# Fitting a helical minibinder to the RayT transposase

The surface this binder covers is mostly helical, with exposed tyrosines, phenylalanines and leucines offering hydrophobic contact and arginines supplying positive charge. It belongs to RayT, a REP element-mobilizing transposase from the Terrabacteria group. All structures and outcomes here are computed predictions, and none has been checked by experiment.

Target sequence: MTYKRRKWYPGAKYHITCRGNRKNNIFLDKVDYKIYLSILREVKRAKPFKILTYCLMPNHVHLQLKTEVTAIWTIMHGINWRYSKYFNERHDTVGHLFQGRYASKLIENNYYNLTVSRYIHLNPVKDKLVISPTKYKWSSYAGYMGVQKNNLIDENEILSYFGGRREFYNRYVLFGKNCGSK

Starting binder, 94 residues: EKEELKEILEQMEDLYEIFKDLLKEKKESSGSFGSSSSSNSKKLKVLIIFVKLMEKLLKKFRRAIKNGSDEEELEEILKRFDFLFVEFLQFRNQ

Predicted starting complex, target first:
């Protein structure tokens, strides 16, 4: 009886990953990125939950979500079904856009909450799409830096660890480029 | 490589300064109005220990760079520094 079951509960936080089938790109141009963000907004409006961090990579998506009264599988079905339908209609394709269902990992402590946020924001840097996370247009990082208002995210939970100071969060994220170097 | 390690050291120094700033804020909020809560005093003592441990790791990294220590030792120090930084933030926010 040492197996610990992970379950959903209101307030649970998750690191979510959705990948394109056979590593195919799921965003082919700027319109695709914008539609995905619009879908996030629509699902969030219809079903209460919080988006703490996100990054839209060409062939996969990272989300850091905090649930409220709606279960994580309902939220993710709403997002992925809408985006897959849009993508297939727009690009004249058929079949499954995503490789299986989304992957999820329960965020069980504050250490993980911080490291996931940093990991997500550094994804474009580690994949060599940009040299700085502030240069990647399709992530929540610019909102965390206060460069522009991002009403899609709830940044206060993460920023509170740094006394609300965006520059402290920025230095924490950039230091993460040095972690895990070979 | 030495240039990369110096840049990493500068980033560690920046994070260490963040520790000190956040500790100073905690000291001012805890002691400036004569609060005698034993829970706050214990938390402050633990936070001071975190800062001292971070300082020791920073000094160890500087020495390891000067001594030409291997990559495994440098990575170990970086991992401990990163972990301690997050533990400090977590404990401070309790």
């Amino acid at each position: 009886m040492t197996y610990k079951r992970r379950k959903w509960y209101p307030g649970a936080k998750y690191h979510i990953t959705c990948r394109g089938n056979r590593k195919n790109n799921i965003f082919l141009d700027k319109v695709d990125y914008k539609i995905y963000l619009s879908i996030l907004r629509e699902v969030k409006r219809a079903k209460p939950f919080k988006i703490l961090t996100y990054c839209l990579m060409p062939n996969h998506v990272h989300l850091q979500l905090k649930t409220e009264v709606t279960a994580i599988w309902t939220i993710m079905h709403g997002i992925n079904w809408r985006y897959s339908k849009y993508f297939n209609e727009r690009h004249d394709t058929v079949g499954h856009l995503f490789q299986g269902r989304y992957a999820s990992k329960l965020i069980e402590n504050n250490y993980y909450n911080l490291t996931v946020s940093r990991y997500i924001h550094l994804n474009p840097v580690k994949d060599k799409l940009v040299i700085s996370p502030t240069k990647y247009k399709w992530s929540s990082y610019a909102g965390y830096m206060g460069v522009q208002k991002n009403n899609l995210i709830d940044e206060n939970e993460i920023l509170s660890y740094f006394g609300g100071r965006r520059e402290f969060y920025n230095r924490y994220v950039l230091f993460g480029k040095n972690c895990g170097s070979k | 490589e030495k240039e990369e390690l110096k840049e990493i050291l500068e980033q560690m120094e920046d994070l260490y300064e963040i520790f000190k700033d956040l500790l100073k804020e905690k000291k001012e909020s805890s002691g400036s109005f004569g609060s005698s809560s034993s829970s706050n005093s214990k938390k402050l003592k633990v936070l001071i220990i975190f800062v001292k441990l971070m300082e020791k790791l920073l000094k160890k990294f500087r020495r390891a760079i000067k001594n030409g220590s291997d990559e495994e030792e440098l990575e170990e120090i970086l991992k401990r520094f990163d972990f301690l930084f997050v533990e400090f933030l977590q404990f401070r926010n309790q």

The binder uses its first and third helices. Helix 1 runs past the target's Arg165, Phe168, Arg171, Phe175 and Asn178. Helix 3 covers Tyr111, Leu114, Tyr161, Phe162 and Tyr172, and its Asp82 forms a salt bridge with the target's Arg118. Throughout, residues numbered 110 or higher are the target's, and lower numbers are the binder's.

Each design adds substitutions to the parent, meaning the best design so far, and is compared with it.

## F83H+N93R

Is F83H+N93R positive, negative or neutral for affinity?

Result: Positive, as predicted, and this design becomes the parent.

On helix 3, His83 keeps the phenylalanine's contact with the target's Tyr111 and adds a hydrogen bond to it. Asn93 bonded to the backbone of Ser160; the longer Arg93 bonds to Asn110, Ser160, Tyr161 and the backbone of Glu157. Either set of polar contacts could explain the gain.

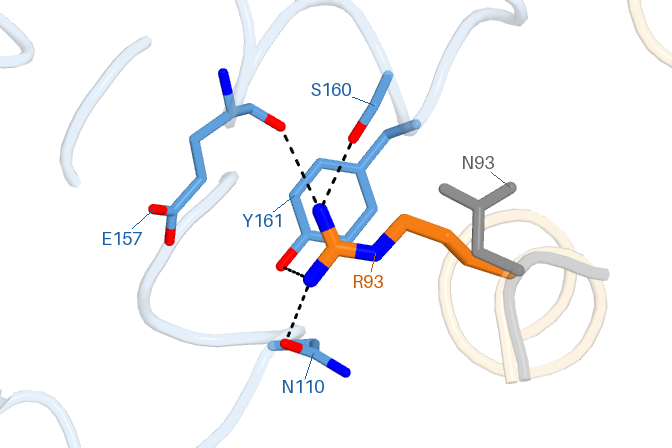
N93R beside the target's Asn110, Glu157, Ser160 and Tyr161, with the old side chain gray, the new one orange and target residues blue. These views use one predicted model apiece and draw its polar contacts as dashes; the text goes by what most predictions agree on, which may be fewer bonds.

## Q11E+L89F+R92N

Is Q11E+L89F+R92N an improvement over the parent?

Result: No, it is predicted to be a large step backward.

The binder no longer has a reliable modelled position. In the parent, Gln11 hydrogen-bonds to the target's Asn178, Leu89 nestles among Leu114, Tyr161 and Phe162, and Arg92 only grazes the surface. A phenyl ring may crowd the space around position 89, though the other substitutions could contribute.

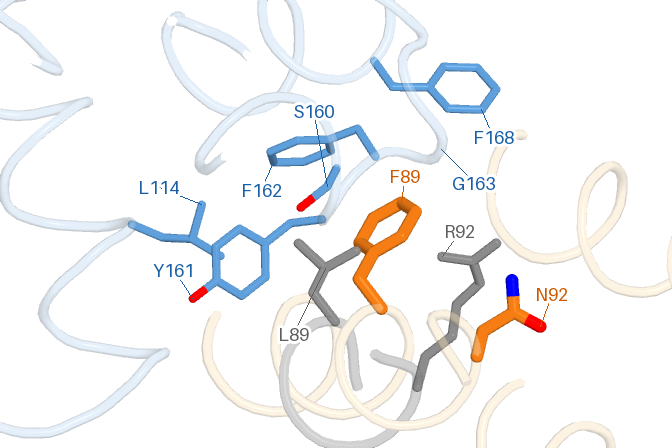
L89F and R92N near the target's Leu114, Ser160, Tyr161, Phe162 and Gly163.

## I8N+V86M+R92M

How does I8N+V86M+R92M bind compared with the parent?

Result: It is expected to bind much more weakly.

Asn8 still meets the target's Asn178, and Met86 keeps the valine's neighbors Tyr111, Leu114 and Tyr172. Met92 gives up the arginine's faint contact. Elsewhere, Leu89 leaves Tyr161, and Gln90 and Arg93 lose hydrogen bonds to the Tyr111 backbone and Asn110, respectively. The longer methionine at 86 may displace helix 3.

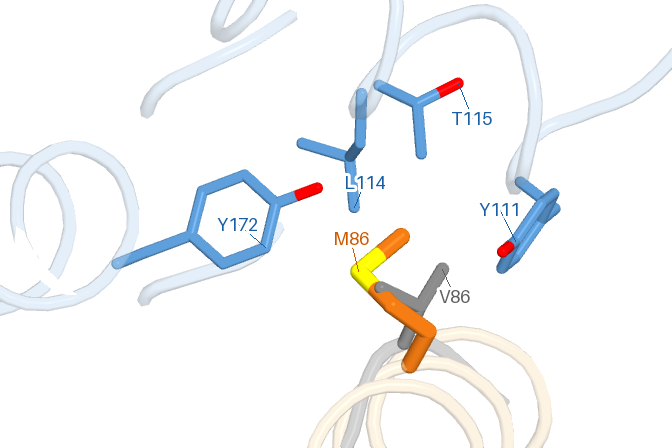
V86M among the target's Tyr111, Leu114, Thr115 and Tyr172.

## E25R+L89E

How does E25R+L89E change binding?

Result: It severely erodes predicted binding, leaving no dependable pose.

Both changes are chemically unfavorable. Arg25 puts a positive charge where glutamate paired with the target's Arg165. Glu89 brings a carboxylate to the hydrophobic cluster of Leu114, Tyr161 and Phe162, where shedding water would be costly. Either might be enough.

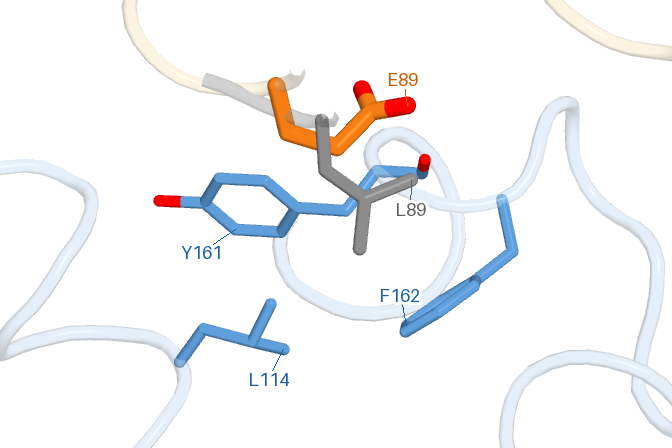
L89E beside the target's Leu114, Tyr161 and Phe162.

## L78F+L89I

Is L78F+L89I likely to strengthen binding?

Result: No, it probably weakens it greatly, and the model cannot place the binder with confidence.

Leu78 rests against the target's Phe175 in the parent, and a ring there needs more room. Isoleucine at 89 matches leucine's size but branches closer to the backbone. Both positions stay hydrophobic, which suggests that shape matters at one or both.

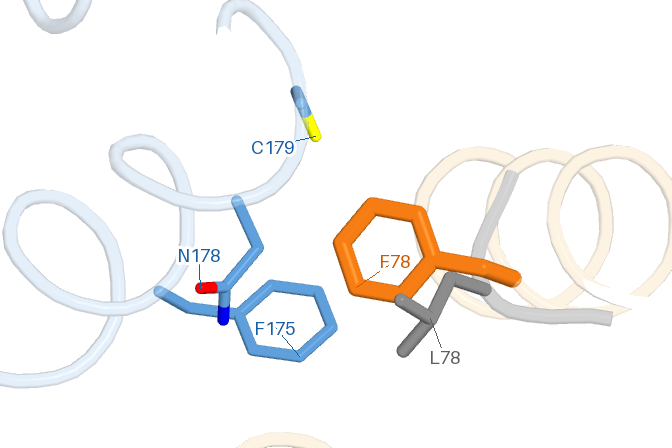
L78F near the target's Phe175, Asn178 and Cys179.

## V86F

What consequence does V86F have for binding?

Result: Modelled binding becomes weaker.

Phe86 still touches the target's Tyr111 and Leu114, but trades Tyr172 for Asn110. Leu89 loses Leu114, while on helix 1, Asp21 loses Phe168 and Leu22 loses Phe162. This substitution acts alone, and the scattered losses suggest that the ring is too bulky to let both helices settle.

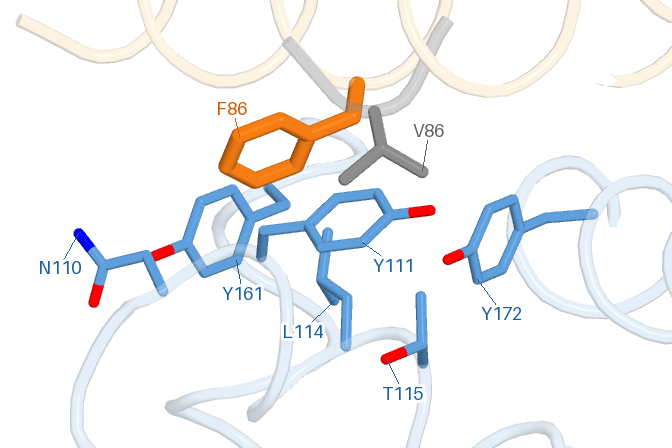
V86F among the target's Asn110, Tyr111, Leu114 and Tyr172.

## I18L+F85Y

Does I18L+F85Y rate as positive, negative or neutral for affinity?

Result: Strongly negative, according to the prediction.

Leu18 keeps the isoleucine's partners, the target's Phe168 and Arg171, and Tyr85 stays against Phe162 and Tyr172. However, Asp21 loses Phe168, Leu22 loses Phe162, and Arg93 loses its bond to Asn110. Burying the added hydroxyl may be costly, but the contacts do not clearly explain so large a drop.

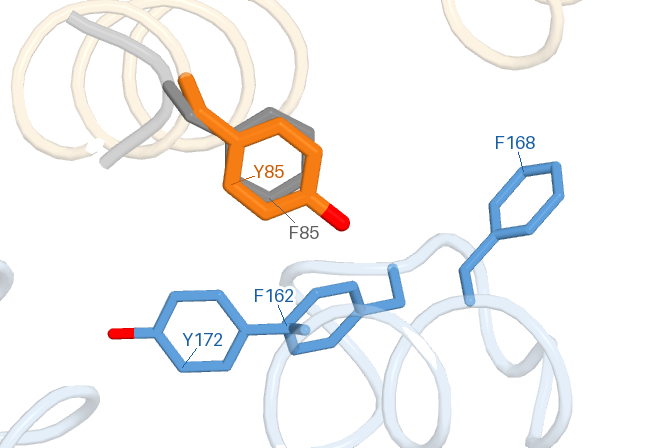
F85Y beside the target's Phe162, Phe168 and Tyr172.

## E87M

Does E87M improve on the parent?

Result: Yes, a predicted improvement, and it is carried forward.

Glu87 hardly reached the target's Tyr111, whereas methionine lies against it. Val86 also gains Thr115, and Gln90 now leans on Tyr111. A flexible, nonpolar side chain probably suits this aromatic surface better than a carboxylate does. The gain comes even though Arg93 loses its hydrogen bonds to Asn110 and Tyr161.

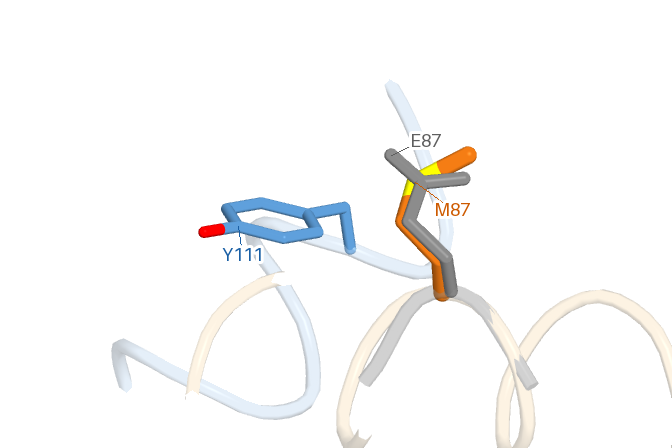
E87M next to the target's Tyr111.

## L22A+E25D

How does L22A+E25D bind relative to the parent?

Result: It binds more weakly in the model.

Both helix 1 side chains shorten and lose steady contact. Ala22 gives up the target's Phe162 and Phe168, and Asp25 keeps the charge but not the salt bridge to Arg165. Hydrogen bonds appear from Asp14 to Arg171 and Arg93 to Tyr161, but His83 loses its bond to Tyr111. Reach seems to matter here.

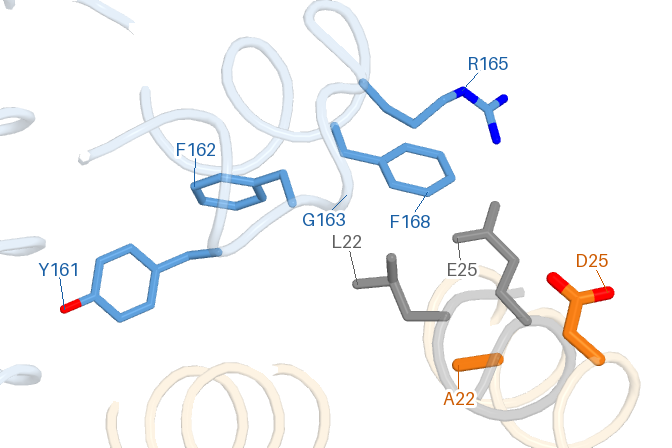
L22A and E25D near the target's Phe162, Arg165 and Phe168.

## D14E+V86I

What does D14E+V86I do to binding?

Result: It boosts predicted binding, giving a new parent.

Asp14 only brushed the target's Arg171, and the longer glutamate lies along it. Ile86 retains Tyr111, Leu114 and Tyr172 while dropping Thr115, and Arg93 regains its bond to Tyr161. Isoleucine plausibly adds a little bulk while preserving valine's branching, though the credit cannot be divided between the substitutions.

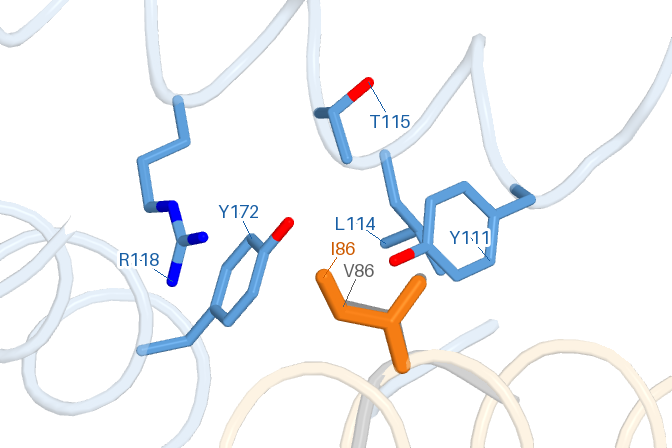
V86I among the target's Tyr111, Leu114, Thr115 and Tyr172.

## I18M+R93Q

Should I18M+R93Q strengthen binding?

Result: No, it is probably neutral, so the parent stays.

Met18 keeps the target's Phe168 and exchanges Arg171 for Phe162. Gln93 still bonds to Ser160 and touches Tyr161, but lacks the arginine's hydrogen bonds to Tyr161 and the Glu157 backbone. Either both positions tolerate some variation or the effects cancel.

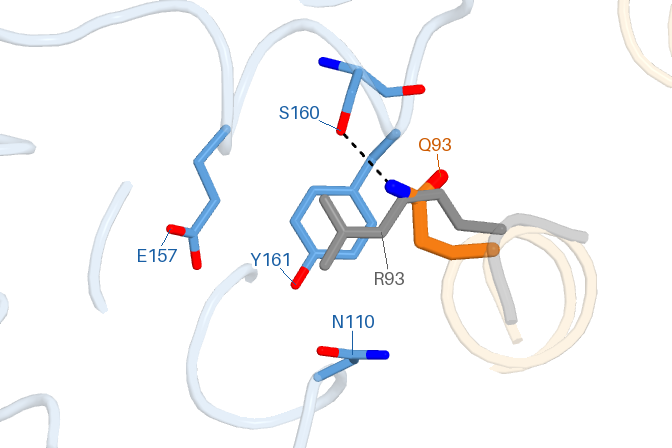
R93Q beside the target's Asn110, Glu157, Ser160 and Tyr161.

## I86Q+Q90M

What follows for binding from I86Q+Q90M?

Result: Computed binding becomes much weaker.

Gln86 gains a hydrogen bond to the target's Tyr172 but loses Leu114. Met90 stays against Asn110 and Tyr111 without the glutamine's bond to the Tyr111 backbone. Met87 also leaves Tyr111, and Arg93 releases Glu157. A polar amide in the hydrophobic site at 86 is a plausible cause.

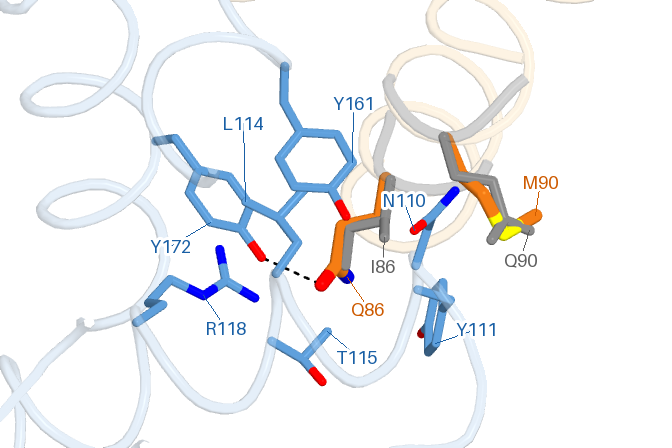
I86Q and Q90M near the target's Asn110, Tyr111, Leu114 and Tyr172.

## I8F+R92P

Is the effect of I8F+R92P on affinity positive, negative or nil?

Result: The predicted effect is large and negative.

Phe8 meets the target's Asn178 just as isoleucine did. Pro92 removes only a marginal contact, but proline lacks the backbone NH that helices rely on. Distortion of helix 3 would explain why Gln90 loses its bond to the Tyr111 backbone and Arg93 its bonds to Glu157 and Tyr161.

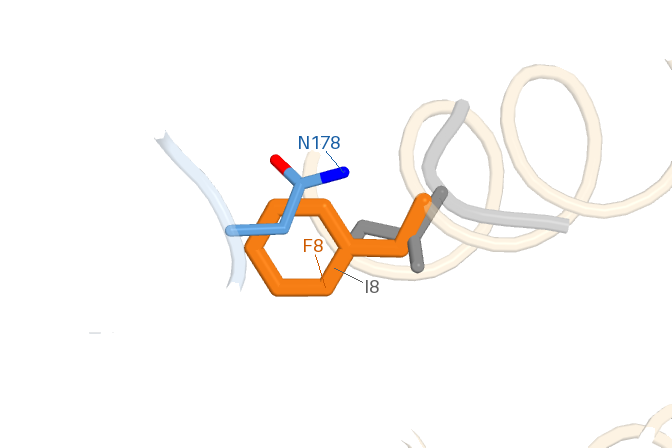
I8F next to the target's Asn178.

## L15Q+L89F

Is L15Q+L89F better than the parent?

Result: No, it is a major step backward in the prediction, with no trustworthy pose.

In the parent, Leu15 sits against the target's Arg171 and Phe175, and Leu89 against Leu114 and Phe162. Glutamine makes the first site polar, and phenylalanine enlarges the second. L89F again accompanies a lost pose, although it is not tested alone.

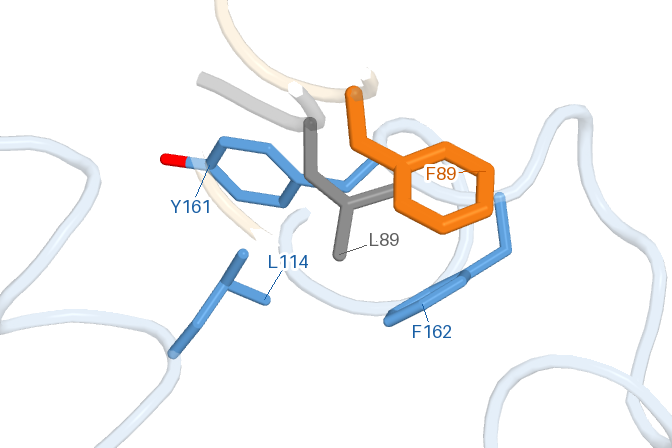
L89F beside the target's Leu114, Tyr161 and Phe162.

## I18M+H83I+M87Y

How does the binding of I18M+H83I+M87Y compare with the parent's?

Result: It is predicted to be weaker.

Met18 again swaps the target's Arg171 for Phe162. Ile83 loses the histidine's hydrogen bond and scarcely reaches Tyr111, while Tyr87 maintains contact with that ring. Since I18M also appeared in a neutral design, suspicion falls on the changes around Tyr111.

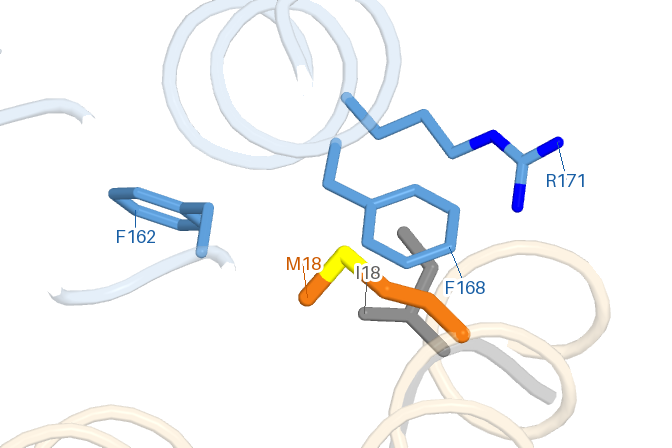
I18M among the target's Phe162, Phe168 and Arg171.

## D21E+L78I+Q90I

In what way does D21E+L78I+Q90I alter binding?

Result: It boosts modelled binding and takes over as the parent.

Glu21 keeps the target's Phe168 and reaches Arg165 for a new salt bridge. Ile78 adds Asn178 to its contact with Phe175. Ile90 gives up the bond to the Tyr111 backbone but extends from Asn110 and Tyr111 to Leu114 and Tyr161, and Leu89 regains Tyr161. Charge pairing and wider hydrophobic coverage may both help.

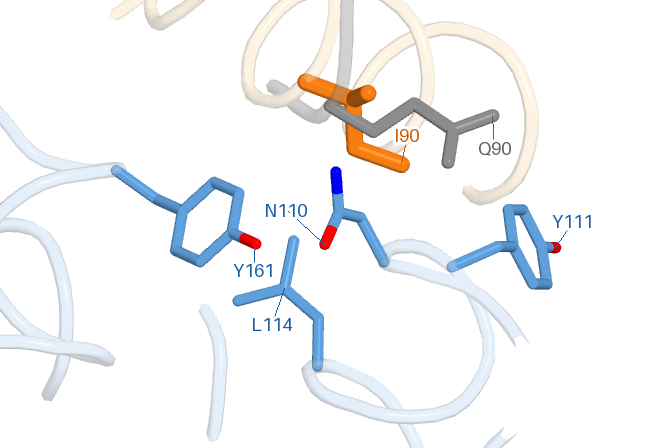
Q90I among the target's Asn110, Tyr111, Leu114 and Tyr161.

## E21D+D82S+F85K

Is E21D+D82S+F85K likely to tighten binding?

Result: No, it probably weakens it drastically, and the modelled placement becomes unreliable.

Asp21 shortens the side chain that reached the target's Arg165. Ser82 removes the charge paired with Arg118, and Lys85 replaces a ring resting on Tyr172 with a positive charge. Any of these could contribute.

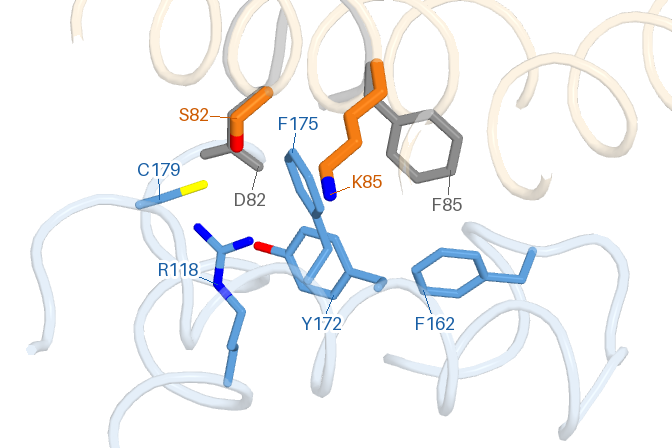
D82S and F85K near the target's Arg118, Phe162, Tyr172, Phe175 and Cys179.

## D70S+R92Y

What consequence does D70S+R92Y have for binding?

Result: Essentially none is predicted, and the parent is retained.

Position 70 lies in a binder loop and makes no lasting target contact as either residue. Tyr92 settles against the target's Gly163, where arginine only skimmed Ser160, Tyr161 and Gly163. This contact at the edge of the interface apparently adds little.

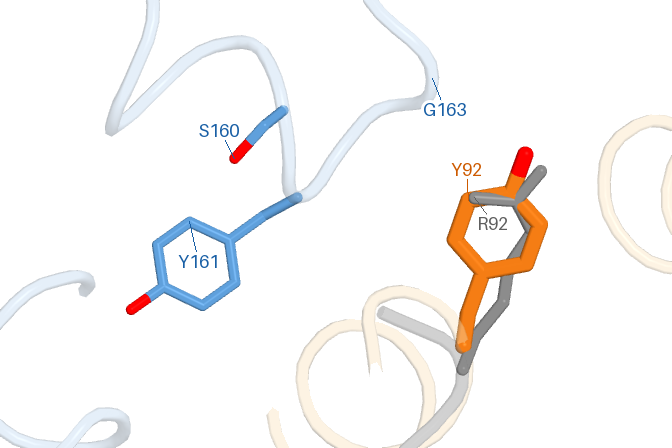
R92Y near the target's Ser160, Tyr161 and Gly163.

## The best design

The best design carries D14E+D21E+L78I+F83H+V86I+E87M+Q90I+N93R. Its predicted binding is far better than the starting binder's, and its interface is modelled with confidence.

Final sequence: EKEELKEILEQMEELYEIFKELLKEKKESSGSFGSSSSSNSKKLKVLIIFVKLMEKLLKKFRRAIKNGSDEEELEEIIKRFDHLFIMFLIFRRQ

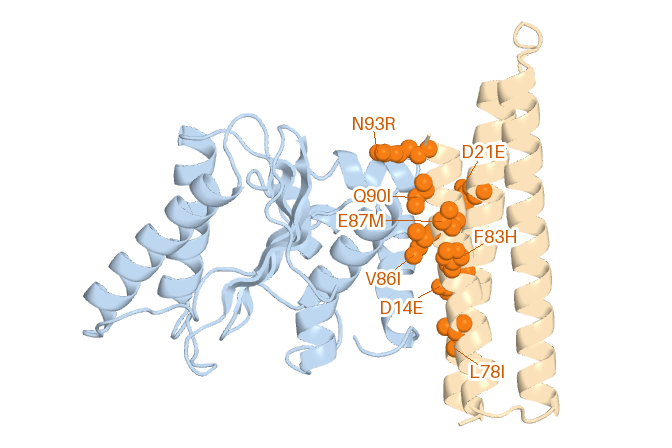
The whole final complex, with the target pale blue, the binder pale orange and side chains that differ from the start shown as orange spheres.

## What this target wants from a binder

The predictions favor a closely fitted hydrophobic stripe on helix 3. The binder's Phe85, Ile86, Leu89 and Ile90 cover the target's Tyr111, Leu114, Tyr161 and Tyr172, with Ile78 and Phe81 against Phe175. Position 86 does best with a compact, branched side chain, and every design replacing Leu89 loses its pose. Around Tyr111, the models favor nonpolar Met87 and hydrogen-bonding His83.

On helix 1, Met12, Leu15, Ile18 and Leu22 supply nonpolar cover for the target's Phe168 and Phe175. The target's arginines are best met by acidic residues with enough reach: Glu21 and Glu25 for Arg165, Glu14 for Arg171, and Asp82 for Arg118. Position 93 suits a long hydrogen-bond donor near Ser160.

The predictions argue against bulky or polar residues at 86, charges at 85 or 89, shortened or reversed salt-bridge partners, and proline in helix 3. Only V86F and E87M are tested alone, so the other preferences are inferred from combinations.